Substitutions in a minibinder designed against a YbjN domain-containing protein

The target is a YbjN domain-containing protein from the Terrabacteria group, and the sequence used may represent a single domain of it. The site spans several strands, their adjoining loops and a helix near the C-terminus.

Target sequence: MAAPTAISQDRIAATLKSMGVQYFREDSGEVRTAFPSLMVFFEVAEGGFKATARWLGIIEGDDIEALRLRCNEINRTMPLVRVHPVRREDDAVVLIDAPFFSNEGFTDEQVRAMLDYYFSAIHHVVNLLREALPDTSELLSTSGPKTFTTEANTEANAEANQED

Starting binder, 83 residues: SERTRNWRVFLRLAKYIAKNLDQATAIRILFALYDLLQEDPDKFSKIVRKYAGDEDPSEISDETLEKIIEALLEFIEEHKEQQ

Structure prediction before any mutation:
Amino acid sequence: MAAPTAISQDRIAATLKSMGVQYFREDSGEVRTAFPSLMVFFEVAEGGFKATARWLGIIEGDDIEALRLRCNEINRTMPLVRVHPVRREDDAVVLIDAPFFSNEGFTDEQVRAMLDYYFSAIHHVVNLLREALPDTSELLSTSGPKTFTTEANTEANAEANQED
Amino acid sequence: SERTRNWRVFLRLAKYIAKNLDQATAIRILFALYDLLQEDPDKFSKIVRKYAGDEDPSEISDETLEKIIEALLEFIEEHKEQQ
Repeated sequence: MAAPTAISQDRIAATLKSMGVQYFREDSGEVRTAFPSLMVFFEVAEGGFKATARWLGIIEGDDIEALRLRCNEINRTMPLVRVHPVRREDDAVVLIDAPFFSNEGFTDEQVRAMLDYYFSAIHHVVNLLREALPDTSELLSTSGPKTFTTEANTEANAEANQED
Repeated sequence: SERTRNWRVFLRLAKYIAKNLDQATAIRILFALYDLLQEDPDKFSKIVRKYAGDEDPSEISDETLEKIIEALLEFIEEHKEQQ
């Protein structure tokens, strides 16, 4: 097993490629990826990296307080990831981040495990938020109610491109 | 609000892009449109309204979405930063 080494955007990209995850490299070299309800950004710093996901929900009005309360509940139970309701002028956004730091760096197996865990965790958080705020996530297609057999209802509102 | 409308349009564009382009290209375009929306929401809105007017985002036709995508990408290419 190879010794741990420093993380980099190149290593994140190589790991995503090995996982079969499509990604985009910004001109700056920053790696980005996306899932149907999540946009994911990677920030590399000395000693590690931070993954941040933005949930593609619409949170306004009274839903902002409900979001805040649910995020507090999730944060008490989820290891490593933090869910942040970020209030804006008239709405809120949800960020889900996790820092991964080690002075000794990471092996390739460790990077893969951290990314795999992070991706699983952010999808789980989205499912929890959809349960608490079903009306605010009507445009998110991958987080339907608990089962893959309930694929139709929510996205039909916005883009009945599935027509008959 | 205009911010909420812009976000709903962005989600329509994202869904259209995901359906019609390969995944790697879709992700690249998705992030380009997202960055424009964050950095210059007024310009995003102006371009959207040029083609969709005040139409409800959920009712914007695929043909109009294509025109909006093309116009947004053309703007991004023309104003590509100093890189």

The binder meets the site mainly through its first two helices. Each variant is made from the best design so far, called the baseline, and compared with it. All structures and binding effects described here are computed predictions rather than measurements.

When Ala24Ser is introduced into binder helix 2, predicted binding declines. Alanine only grazes target Gln22, and serine grazes Gln22 and Tyr23, while binder Ile27 gains contact with target Phe24. These contacts do not explain the loss, although serine's lower helix propensity may contribute.

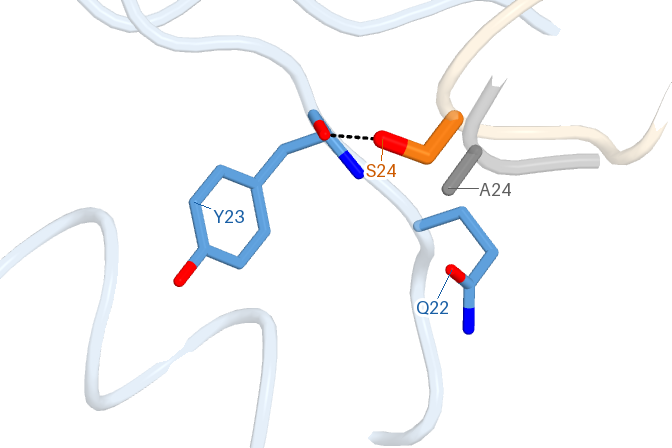
Ala24Ser beside target Gln22 and Tyr23, with the old side chain in gray, the new one in orange and target residues in blue. Throughout, dashed lines are the polar contacts of just the one model drawn; the text goes by what most predictions agree on, which may be fewer bonds.

With Leu73Val in helix 4, the binder is expected to track the baseline closely. Neither side chain makes steady contact with the target. A salt bridge appears between binder Lys80 and target Asp27 without a clear benefit, and the substitution is not kept.

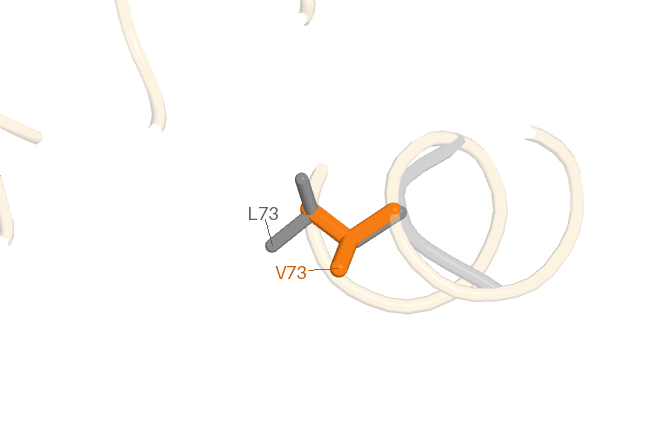
Leu73Val, with the old binder superimposed on the new pose and no target residue near enough to draw.

Arg28Lys in helix 2 is a predicted loss for binding. Both residues pack against target Phe24 and carry a positive charge. Arginine's flat guanidinium group may suit the aromatic ring better than lysine's compact amine does.

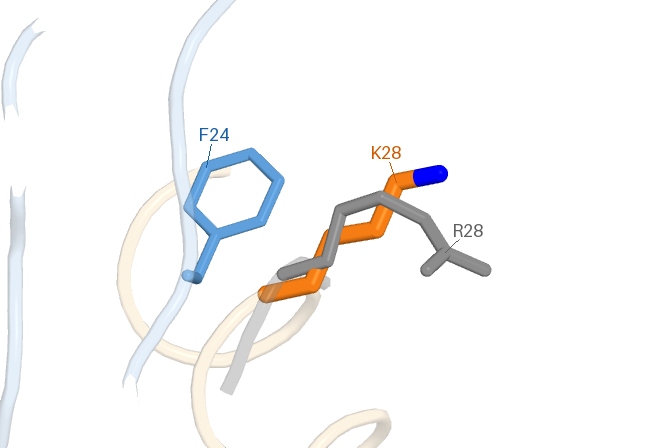
Arg28Lys next to target Phe24.

When Leu30Glu is placed in helix 2, modelled binding weakens. Leucine packs against target Met39, whereas glutamate only brushes Met39 and Ala34. The likely cost is exchanging hydrophobic packing for a charge beside nonpolar side chains.

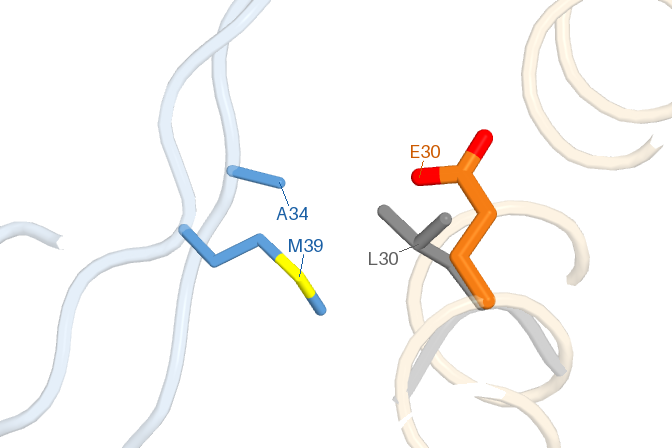
Leu30Glu with target Ala34 and Met39.

With Lys15Ala in helix 1, the binder is predicted to outbind the baseline. Neither residue contacts the target steadily in this comparison, so direct contacts do not account for the gain. A small, helix-favoring residue may stabilize the helix or ease its approach. This variant becomes the baseline.

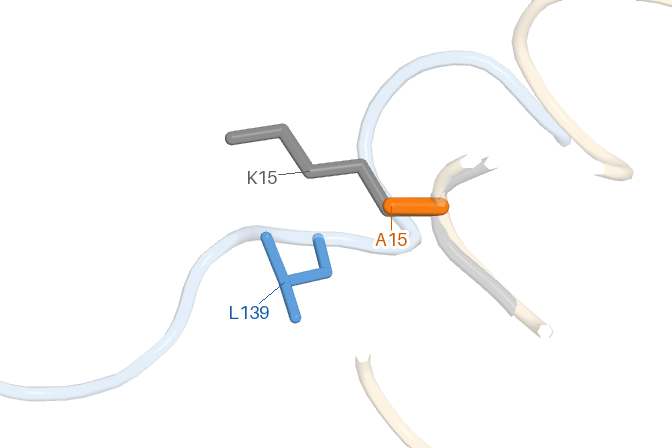
Lys15Ala near target Leu139, with the old binder superimposed on the new pose.

Glu74Ala in helix 4 is computed to be binding-neutral. The position has no stable contact with the target before or after, which is consistent with its charge mattering little to the interface. The baseline is unchanged.

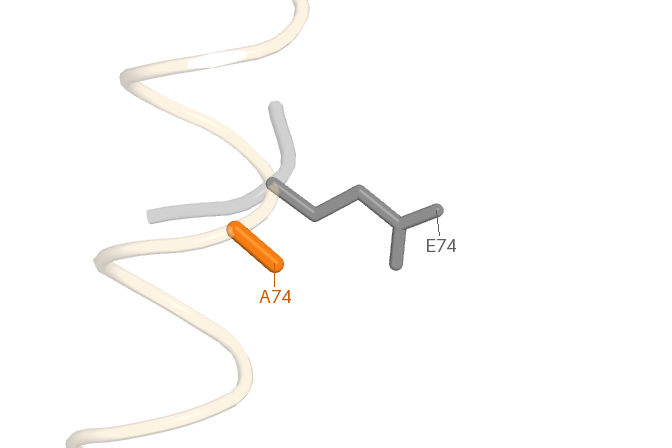
Glu74Ala, with no target residue within drawing range.

When Asp62Pro is introduced into helix 4, predicted binding holds steady. Neither aspartate nor proline engages the target consistently. Binder Thr4 gains packing against target Asp91 to no evident effect, and the substitution is not carried forward.

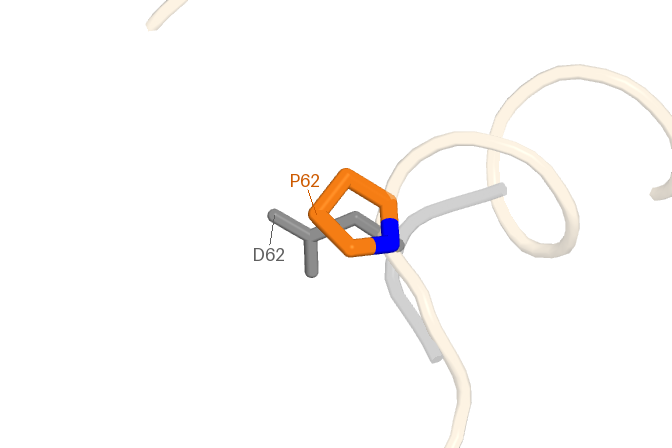
Asp62Pro, with no target residue close enough to show.

With Arg3Val in helix 1, the binder is expected to fall far below the baseline. Arginine forms salt bridges with target Glu89 and Asp90 and packs against Arg88 despite their like charges. Valine barely reaches this loop, and binder Phe31 also loses contact with target Phe24. A short, branched, uncharged side chain appears poorly suited to spanning the gap to a highly charged loop.

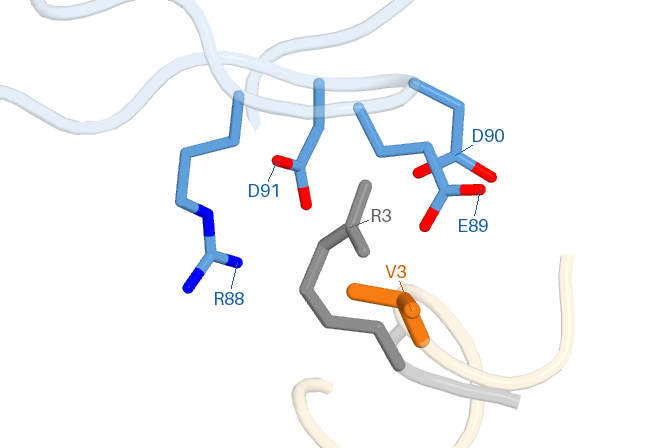
Arg3Val beside target Arg88, Glu89, Asp90 and Asp91.

Gln23Leu in helix 2 is a large predicted loss. Leucine retains glutamine's packing against target Gln22 and adds Phe148, but binder Phe31 again loses target Phe24. The position may need a polar amide, or leucine may shift the helix; the contacts do not settle the cause.

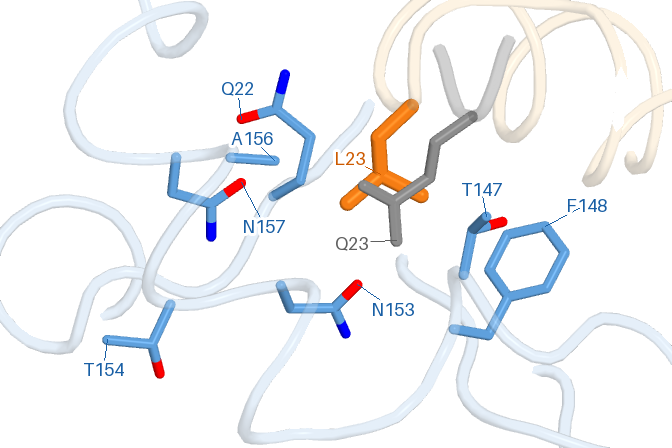
Gln23Leu with nearby target residues, including Gln22, Thr147 and Phe148.

When Arg8Lys is introduced into helix 1, predicted binding improves. Lysine preserves both the packing against target Ile58 and the salt bridge to Glu60. Elsewhere, the binder's Ser1 backbone gains a hydrogen bond to target Asp90, Thr4 gains one to Asp91, and Leu11 packs against Gly57. Binder Arg3 gives up its salt bridges to Glu89 and Asp90, so those alone may not explain arginine's advantage over valine. The slimmer lysine may let the helix settle more favorably, and this variant becomes the baseline.

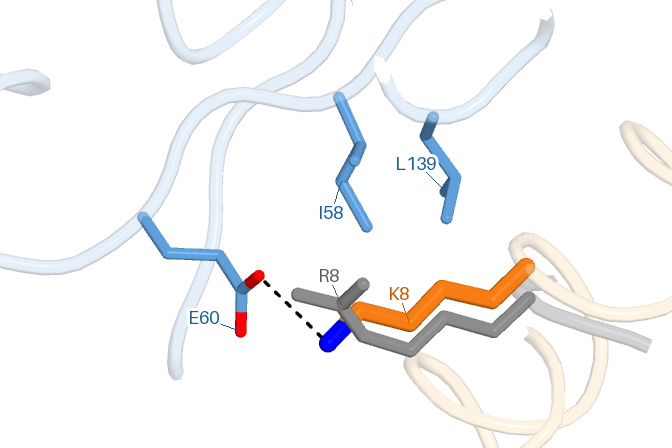
Arg8Lys with target Ile58, Glu60 and Leu139.

With Lys8Leu at the same position, the binder is predicted to underperform the new baseline by a wide margin. Leucine still packs against target Ile58 but cannot pair with Glu60. Binder Ser1 and Thr4 lose hydrogen bonds to target Asp90, and new contacts from Thr4 to target Glu60 and from Ile27 to target Thr33 do not compensate. Together, the residues tried here suggest a need for positive charge as well as an aliphatic stem.

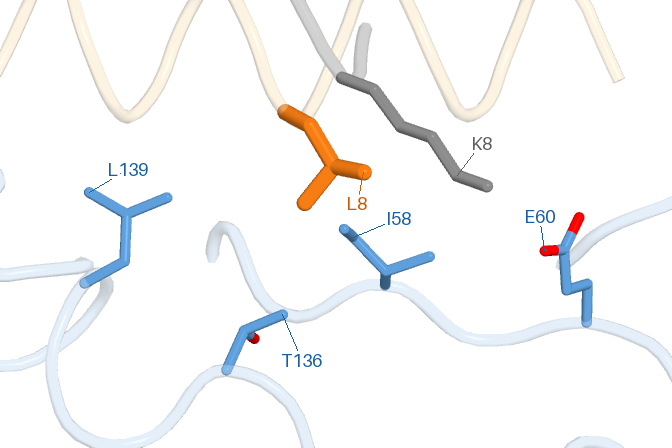
Lys8Leu with target Ile58, Glu60, Thr136 and Leu139.

Phe31Gly in helix 2 is a severe loss for computed binding. Phenylalanine lies against target Phe24, Arg32, Thr33, Met39 and Phe41, whereas the glycine variant cannot be placed on the target with confidence. The ring probably anchors the helix on these strands, and glycine may also destabilize the helix itself.

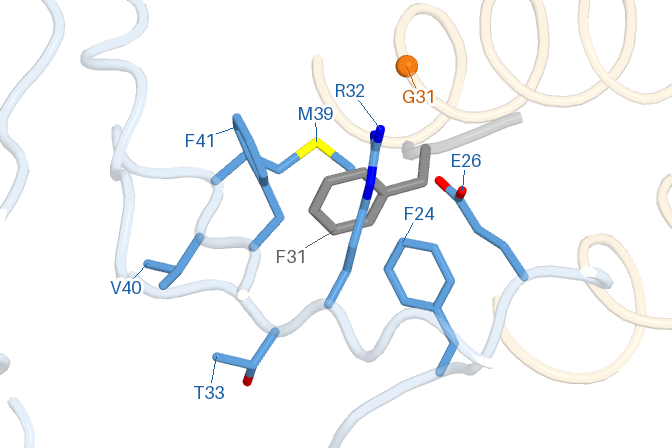
Phe31Gly among target residues including Phe24, Arg32, Thr33, Met39 and Phe41.

When Trp7Asp is introduced into helix 1, modelled binding strengthens. Tryptophan packs against target Arg54, Leu56 and Ile58 and hydrogen-bonds to the Gly57 backbone. Aspartate keeps the Ile58 contact and forms salt bridges with target Arg54 and Arg88. This charge pairing apparently outweighs the lost aromatic packing, the nearby negative charge of target Asp91, and binder Leu11's lost contacts with Gly57 and Ile58. The variant becomes the baseline.

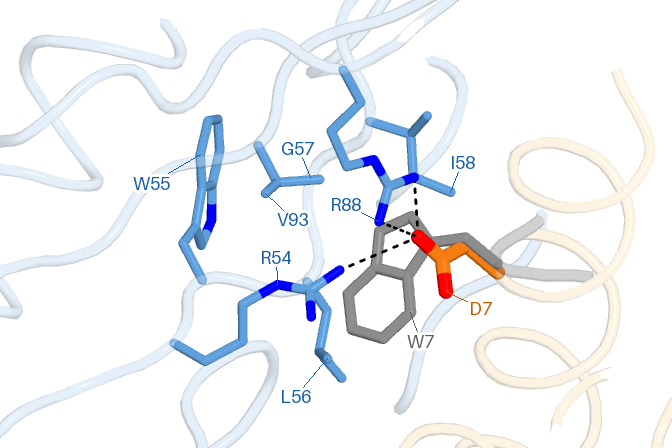
Trp7Asp among target residues including Arg54, Leu56, Gly57, Ile58 and Arg88.

With Thr4Trp in helix 1, the binder is expected to perform far worse than the baseline. Threonine packs against target Glu60 and hydrogen-bonds to Asp91. Tryptophan packs against and hydrogen-bonds to Glu60 but drops the Asp91 bond. Its bulk may fit poorly between these acidic loops.

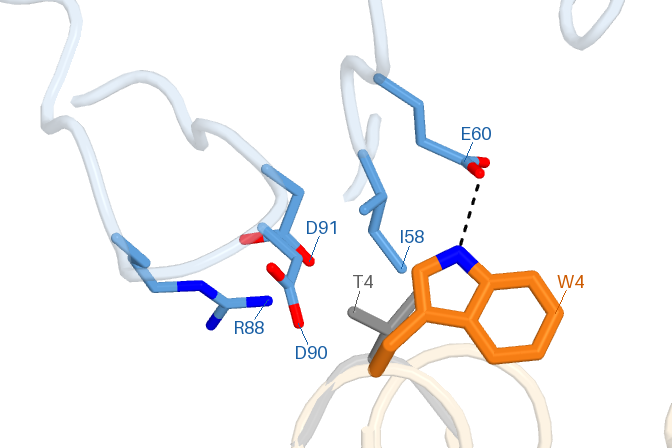
Thr4Trp with target Ile58, Glu60, Arg88, Asp90 and Asp91.

Arg28Trp in helix 2 is a predicted loss for binding. Tryptophan packs against target Phe24, as arginine does, so the contacts leave the difference unexplained. Since lysine also fares worse, neither positive charge nor a flat group seems sufficient alone, and arginine may benefit from combining them.

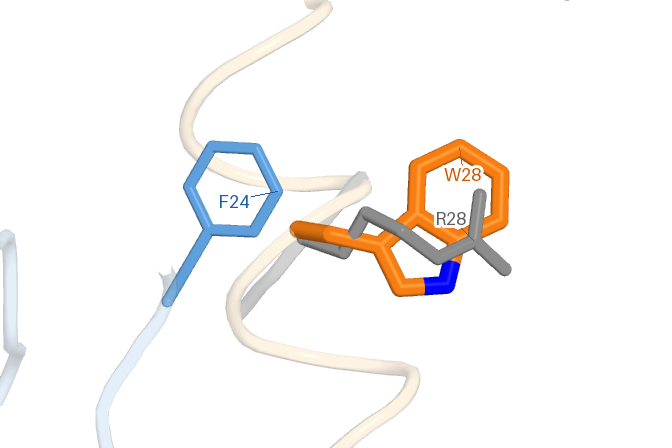
Arg28Trp next to target Phe24.

The best design overall carries Trp7Asp, Arg8Lys and Lys15Ala, all in helix 1. It has a confidently modelled interface and is predicted to bind far better than the starting design.

Final binder: SERTRNDKVFLRLAAYIAKNLDQATAIRILFALYDLLQEDPDKFSKIVRKYAGDEDPSEISDETLEKIIEALLEFIEEHKEQQ

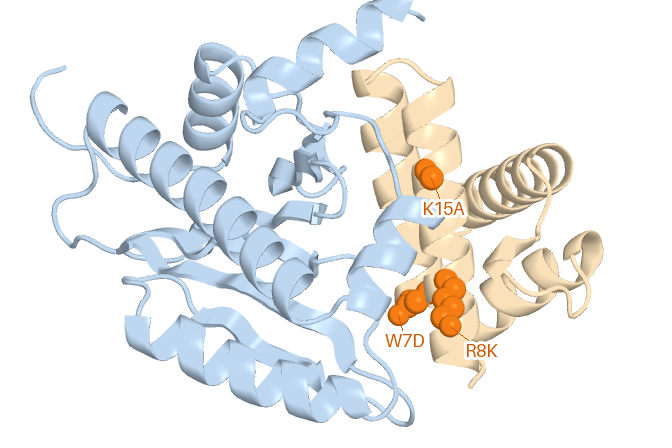
The final complex, with the target in pale blue, the binder in pale orange and side chains that differ from the start as orange spheres.

Against the target's strands, the predictions favor an aromatic anchor at binder position 31 and a hydrophobic residue at 30 beside target Met39, with arginine at 28 against target Phe24, glutamine at 23 and alanine at 24. Binder Phe10, Leu11 and Tyr34 add packing, and Asp35 pairs with target Arg32, although these positions are not varied.

Along helix 1, the predictions favor matching the target's charges: aspartate at 7 for target Arg54 and Arg88, and lysine at 8 for target Glu60. They also favor a long arginine at 3, a small hydrogen-bonding residue at 4, and alanine at 15, which in the final model lies against target Gly144 and Pro145. They disfavor aliphatic replacements at 3, 8 and 23, tryptophan at 4, 7 and 28, lysine at 28, serine at 24, an acid at 30 and removal of the ring at 31. The substitutions tried in helix 4 make little predicted difference.